# Editing a nanobody against ArsD

The target was the arsenite efflux transporter metallochaperone ArsD, from Domibacillus.

Target sequence: MTTIHIFDPAMCCSGTCGPRVDPELARVAASVHMWQEKGAHIKRFNLADHSEAFLENETVHTLMQEKGPGILPIIFLNGEVVKERMYPTDAEFAEWLGAEAGSLQK

Starting nanobody, numbered sequentially along the chain: QVQLVESGGGSVQAGGSLRLSCAASGNISSIKTMGWFRQGPGKEREGVASILTEVGTTYYTDSVKGRFTISQDNAKNTIYLQMNSLKPEDTAMYFCAGAVNWILRIRPPSDYDYWGRGTQVTVSS

Modelled complex:
Amino acid sequence: MTTIHIFDPAMCCSGTCGPRVDPELARVAASVHMWQEKGAHIKRFNLADHSEAFLENETVHTLMQEKGPGILPIIFLNGEVVKERMYPTDAEFAEWLGAEAGSLQK
Amino acid sequence: QVQLVESGGGSVQAGGSLRLSCAASGNISSIKTMGWFRQGPGKEREGVASILTEVGTTYYTDSVKGRFTISQDNAKNTIYLQMNSLKPEDTAMYFCAGAVNWILRIRPPSDYDYWGRGTQVTVSS
């Protein structure tokens, strides 16, 4: 079973961040939602609200201490870091998750 | 070596507001986290609010959420604590602290490396 964990930077409160939605963040949110509706195992943790997850993951904690919080996002695929500073593309989501979805389709 | 100097303390009636400042000097590039602590009469020093420098992520203890705001001005190497809707329970000596590590959430004083001498805040009924 494919598992994706995304460690996000802190999200601003609505109304206290810039005047517009970042299209990349909107794309990622939509893709994650779509794949979760199809049963994909994707979890997201943000630095502000889920700080315990950052502390409990030794790899994330070490990367944060060595490179600072600017290293976020950090993307895990099946427990291994596959991306830093960048979110998965739609093609990457499909590559990682589509084989599992294809095997469920008969 | 880092020096932290607090200012802005004083006396205010309940419901009032105060803004504390903490100016940092010295080798401030080593400071990854800054925060505010307070120590009330007969109580242990407790964390109030903290901020991760460079990215501005903030953390608050539950008793001050929605009332206090920590912020920073990197051009002046200064952090602030805006304290609104003050209560007598907020009466304490407030300390500025700095740490060389990225400290997530509110943590004990032992996690911090540098300390100011404190500024008194007194809230009367």

All structures and binding effects here are a model's informed guesses, computed rather than measured.

## CDR2 and CDR3 around target L47

The first variant was L52->I/N101->Q. Binder L52, in CDR2, rested against target L47, while N101, in CDR3, grazed target Q65. The thing to know about this pair is that it weakened the predicted interaction. No reliable pose emerged, so contacts could not explain why such conservative edits hurt. The starting design remained the incumbent, the best so far.

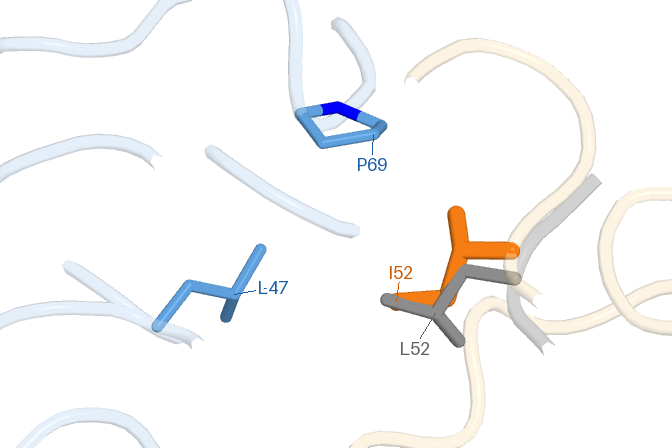
L52->I near target L47 and P69, with the old side chain gray, the new one orange and target residues blue. Dashes in these pictures mark polar contacts in a single prediction; the description keeps to bonds found in a majority of the models.

Next came T57->V/R105->N. Binder T57 in CDR2 touched target A10, L47 and A48; R105 in CDR3 lay against target E52 and L55, forming a salt bridge with E52. For predicted binding, the pair was beneficial, and it became the incumbent. V57 kept L47 and A48, while N105 gave up arginine's contacts for a hydrogen bond to target S51. Replacing threonine's hydroxyl with a methyl plausibly suited the nonpolar patch, though either edit could have supplied the gain.

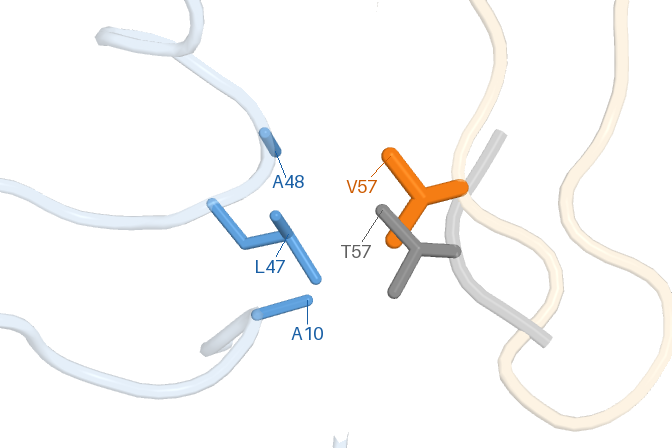
T57->V beside target A10, L47 and A48.

L52->Q/N105->D changed the binder's leucine on target L47 and its new partner for target S51. Applied to the incumbent, it yielded a far looser predicted binder, with no dependable pose. Glutamine brought a polar group to a greasy contact, and aspartate may have been repelled by target E52.

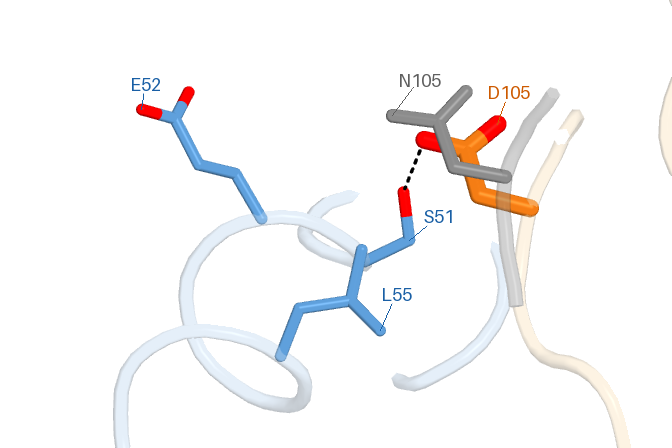
N105->D near target S51, E52 and L55.

## The aromatic residues and their neighbors

W102->S/L104->F altered the middle of CDR3. Binder W102 covered target Q65, G68 and P69 and hydrogen-bonded to Q65 through its own backbone; L104 nestled against target L47, F54 and L55. What these edits did to modelled binding was weaken it greatly, leaving the placement uncertain. Serine could not replace a broad ring, and phenylalanine may have crowded the leucine's site.

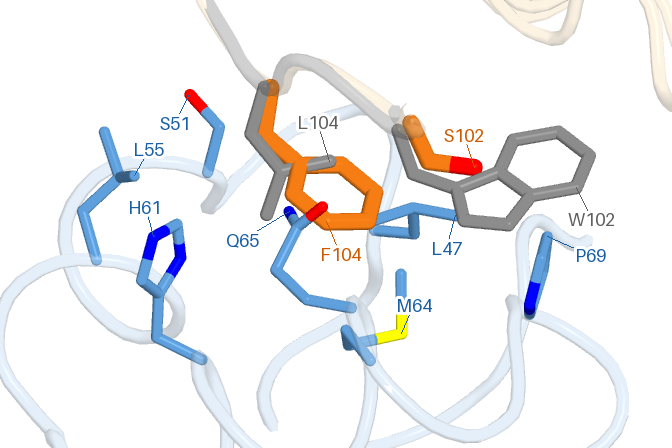
L104->F/W102->S overlaid on the earlier pose, with target L47, L55, Q65 and P69 among the residues drawn.

L52->F/Y59->G stayed within CDR2. Binder L52 touched target L47, while Y59 hydrogen-bonded to that residue's backbone and leaned on target S51. In the predictions, this variant appeared to compromise binding severely, and no credible pose was found. Glycine removed both ring and hydroxyl, a likely cost, although the extra bulk at 52 could also have interfered.

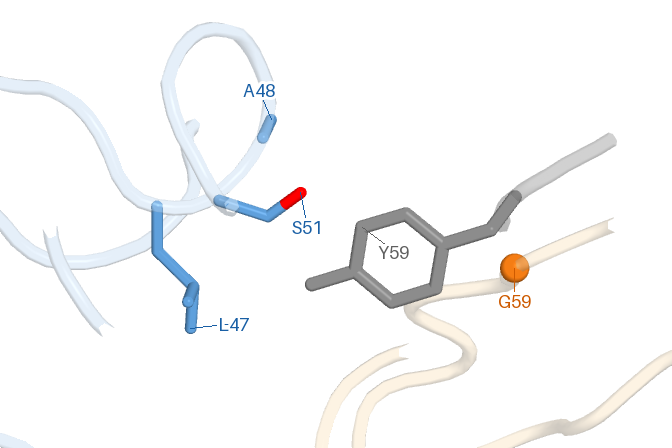
Y59->G near target L47, A48 and S51.

Y59->T/N105->R shortened the same tyrosine and restored the binder's original arginine, replacing both partners of target S51. Carrying these edits, the modelled complex appeared far less stable than the incumbent and had no trustworthy arrangement. Arginine had been compatible with the starting pose, so suspicion fell on threonine, probably too short to reach the target L47 backbone.

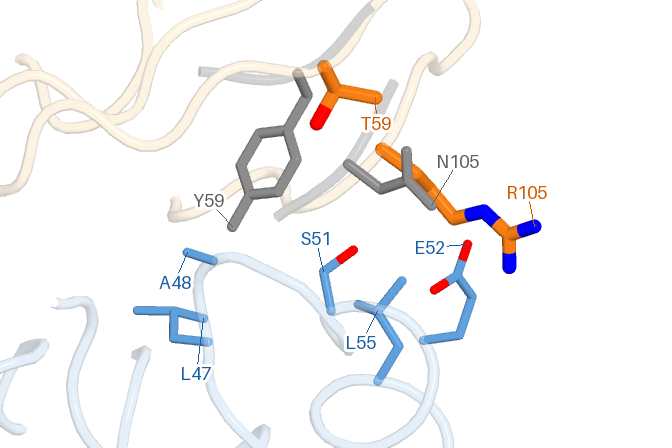
N105->R/Y59->T among target L47, A48, S51, E52 and L55.

Y59->F/N105->P removed the binder groups that hydrogen-bonded to the target L47 backbone and S51. The pair sharply weakened the predicted interaction, and the model could not settle on a pose. A ring without its hydroxyl may have been insufficient at 59, but proline could equally have distorted CDR3.

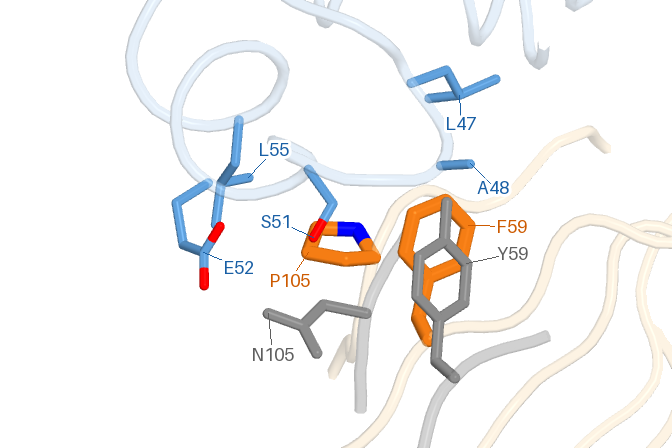
Y59->F/N105->P with target L47, A48, S51, E52 and L55.

## The target's Q65 to P69 stretch

N101->R/W102->Y replaced the binder asparagine that brushed target Q65 and the tryptophan spanning target Q65, G68 and P69. For computed binding, this was beneficial, and the variant became the incumbent. Y102 preserved the packing and the backbone hydrogen bond, while R101 still only skimmed Q65. Tyrosine evidently offered enough flat surface, but the unchanged contacts did not explain the improvement.

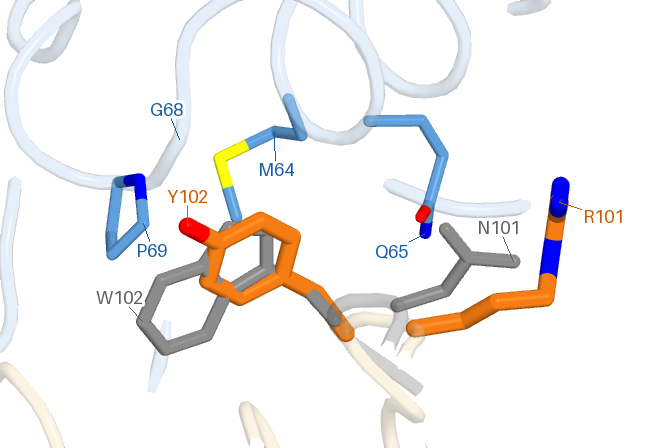
W102->Y/N101->R facing target M64, Q65, G68 and P69.

Y59->I/Y102->V exchanged the binder's tyrosines on target L47 and S51 and on target Q65 to P69 for branched aliphatic residues. The result was predicted to be a much looser binder, without a convincing pose. Hydrophobicity alone seemed inadequate, perhaps because neither replacement had tyrosine's reach or flat face.

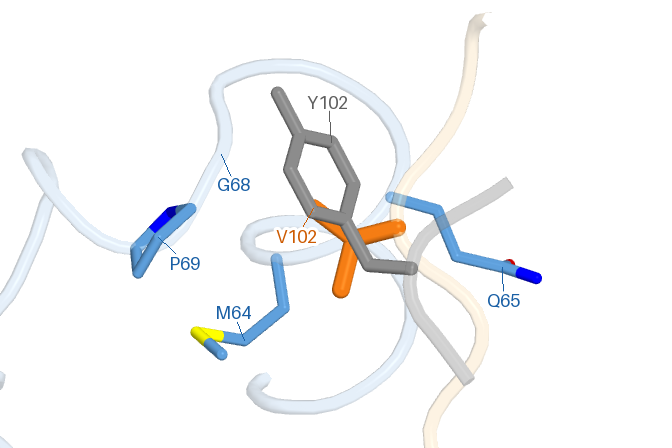
Y102->V near target M64, Q65, G68 and P69.

Y102->Q/L104->M put flexible chains in place of the binder's ring over target P69 and its leucine against target L47, F54 and L55. These edits weakened modelled binding greatly, and the nanobody could not be placed with confidence. Glutamine probably covered the surface poorly, while methionine kept leucine's greasiness but not its branched shape.

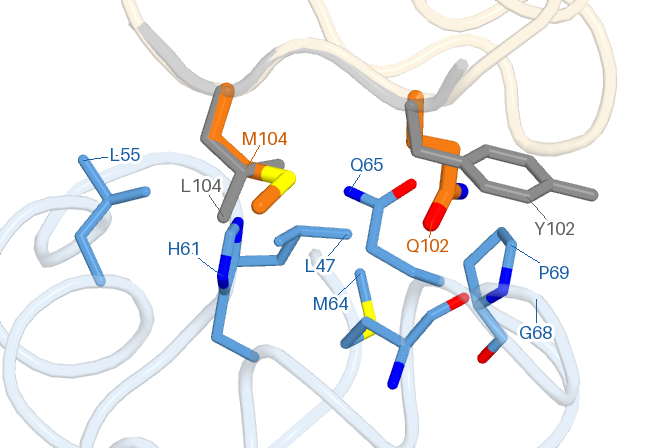
L104->M/Y102->Q superimposed on the earlier pose, with target L47, L55, Q65 and P69 among the residues shown.

## The target's S51 to L55 face

E54->M/N105->Y changed a CDR2 glutamate that just reached target P69 and the CDR3 asparagine bonded to target S51. In the model, the pair appeared to compromise binding badly. M54 made no lasting contact, while Y105 hydrogen-bonded to the target L47 backbone and packed against S51 and L55. The pose shifted: binder L52 moved from target L47 to P69, and V57 lost L47 and A48, although Y102 gained contact with target K67 and a backbone-to-backbone bond with Q65. The large ring may have won its contacts by displacing CDR2.

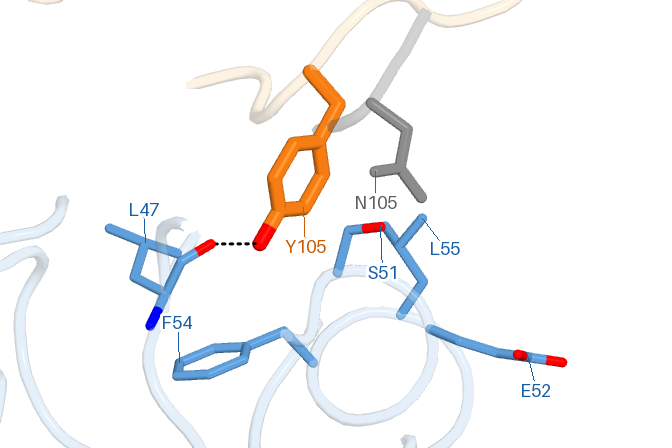
N105->Y among target L47, S51, E52, F54 and L55.

V57->A/L104->I trimmed the binder valine on target L47 and A48 and reshaped the leucine on target L47, F54 and L55. With both edits, the predicted complex appeared less stable than the incumbent. A57 retained only L47; I104 kept L47 and L55 but exchanged F54 for S51 and M64. Losing A48 or F54 could have loosened the nonpolar fit.

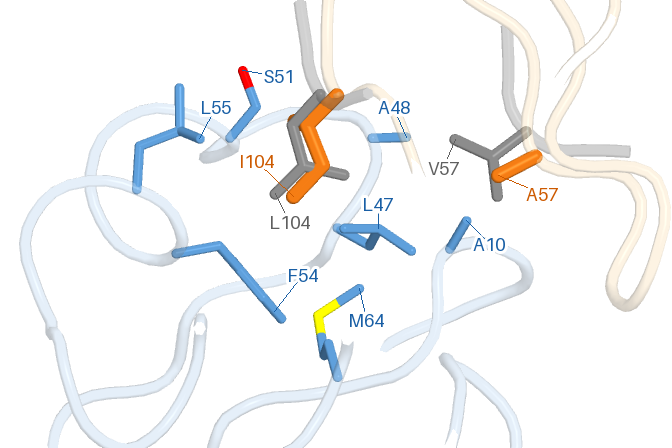
L104->I/V57->A with surrounding target residues including L47, A48, F54, L55 and M64.

## Binder position 102 and the flanking loops

G56->Y/Y102->D enlarged a CDR2 glycine that had no stable target contact and replaced the binder's ring over target Q65, G68 and P69. This pair greatly weakened the computed interaction and left the pose unresolved. Aspartate was probably too small and charged for that surface, and losing glycine may have strained CDR2.

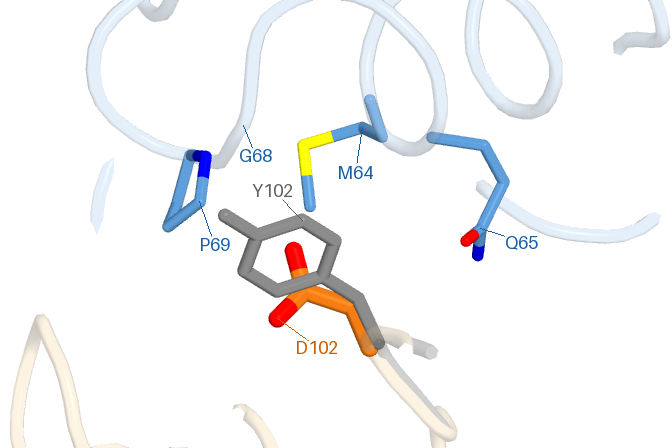
Y102->D laid onto the earlier pose, near target M64, Q65, G68 and P69.

R101->I/Y102->R edited the binder's glancing contact with target Q65 together with the neighboring ring. For predicted binding it was very harmful, and no reliable complex emerged. Arginine had length but presumably could not reproduce tyrosine's packing on target G68 and P69; isoleucine's share remained unknown.

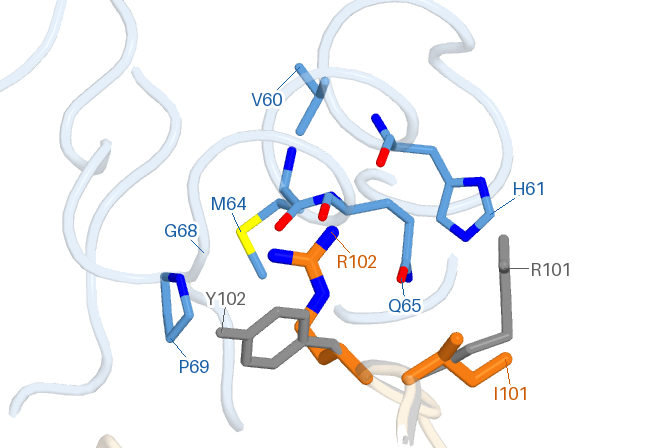
Y102->R/R101->I placed on the earlier pose, beside target residues including H61, Q65 and P69.

Y59->D/Y102->H again replaced the binder's tyrosines at target L47 and P69. It yielded a far looser binder in the model, with no secure placement. Aspartate could not donate tyrosine's hydrogen bond, and histidine offered a smaller, more polar ring. Either might have accounted for the loss.

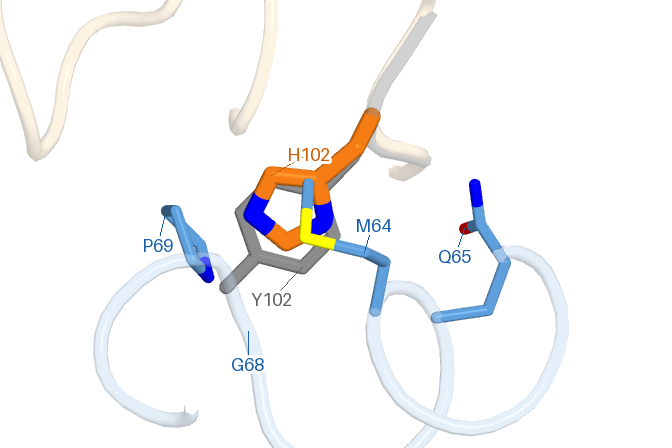
Y102->H overlaid on the earlier pose, facing target M64, Q65, G68 and P69.

## The margins of the L47 patch

V57->L/N105->S lengthened the binder side chain on target L47 and A48 and shortened the one bonded to target S51. The edits weakened predicted binding markedly, and the pose became uncertain. Leucine may have overfilled a spot that accommodated threonine and valine, though serine's effect could not be separated.

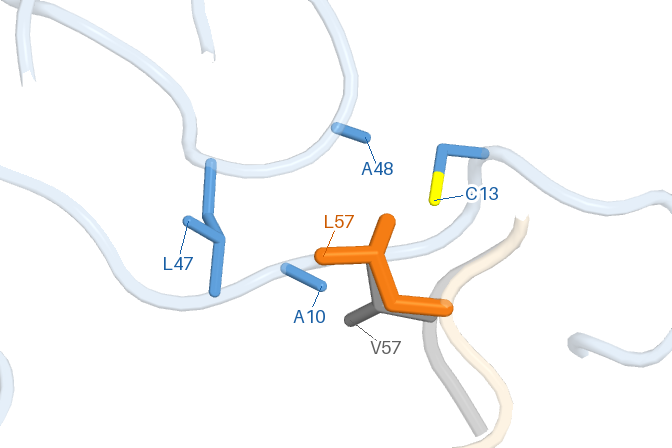
V57->L near target A10, C13, L47 and A48.

L52->I/N105->G revisited the binder leucine resting on target L47 and removed the side chain bonded to target S51. In the predictions, it appeared to boost binding, and it became the incumbent. I52 only brushed L47 and G105 only brushed S51, so the contacts did not explain the gain. Glycine may have let CDR3 settle more comfortably. L52->I had also been in the first, losing variant, a reminder that a paired edit cannot be judged alone.

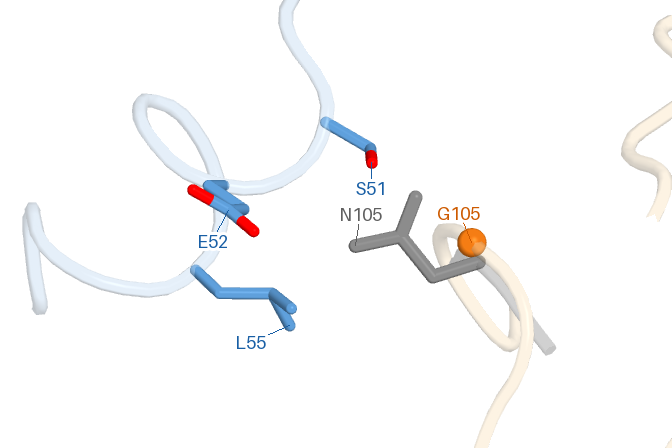
N105->G beside target S51, E52 and L55.

T58->A/I106->V shortened a residue in CDR2 and another in CDR3, neither in steady contact with the target. Carrying them, the modelled complex appeared about as stable as the incumbent, which was retained. The new side chains also made no persistent contact, probably explaining the indifference.

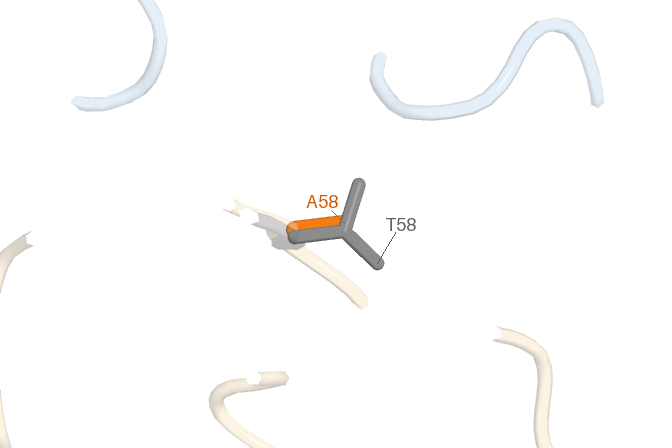
T58->A, with no target residue near enough to be drawn.

## The resulting interface

The best design carried L52->I/T57->V/N101->R/W102->Y/R105->G. It was predicted to bind far better than the start, with moderate confidence in its interface.

Final sequence: QVQLVESGGGSVQAGGSLRLSCAASGNISSIKTMGWFRQGPGKEREGVASIITEVGVTYYTDSVKGRFTISQDNAKNTIYLQMNSLKPEDTAMYFCAGAVRYILGIRPPSDYDYWGRGTQVTVSS

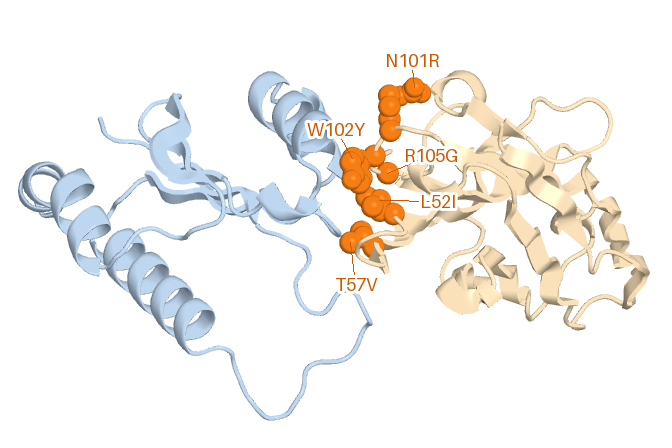
The whole final complex, with the target pale blue, the binder pale orange and side chains differing from the start as orange spheres.

The predictions favored a binder that gathered around target L47. That meant a compact, branched valine at binder 57 against target L47 and A48, and leucine at binder 104 against target L47, F54 and L55. It also meant tyrosine at binder 59, bonding to the target L47 backbone and packing on A48 and S51. At target Q65, G68 and P69, they favored a large aromatic residue at binder 102, tyrosine or tryptophan, with its backbone bonded to Q65. Binder E54 and V55 added packing on target P69.

Elsewhere, the favored choices were leucine or isoleucine at binder 52 and asparagine or glycine at 105, with no need for the salt bridge to target E52. Since every edit came paired, these preferences were inferences. The predictions argued against replacing Y59 or L104, putting anything but a large aromatic at 102, resizing V57, or pushing a bulky ring into 105.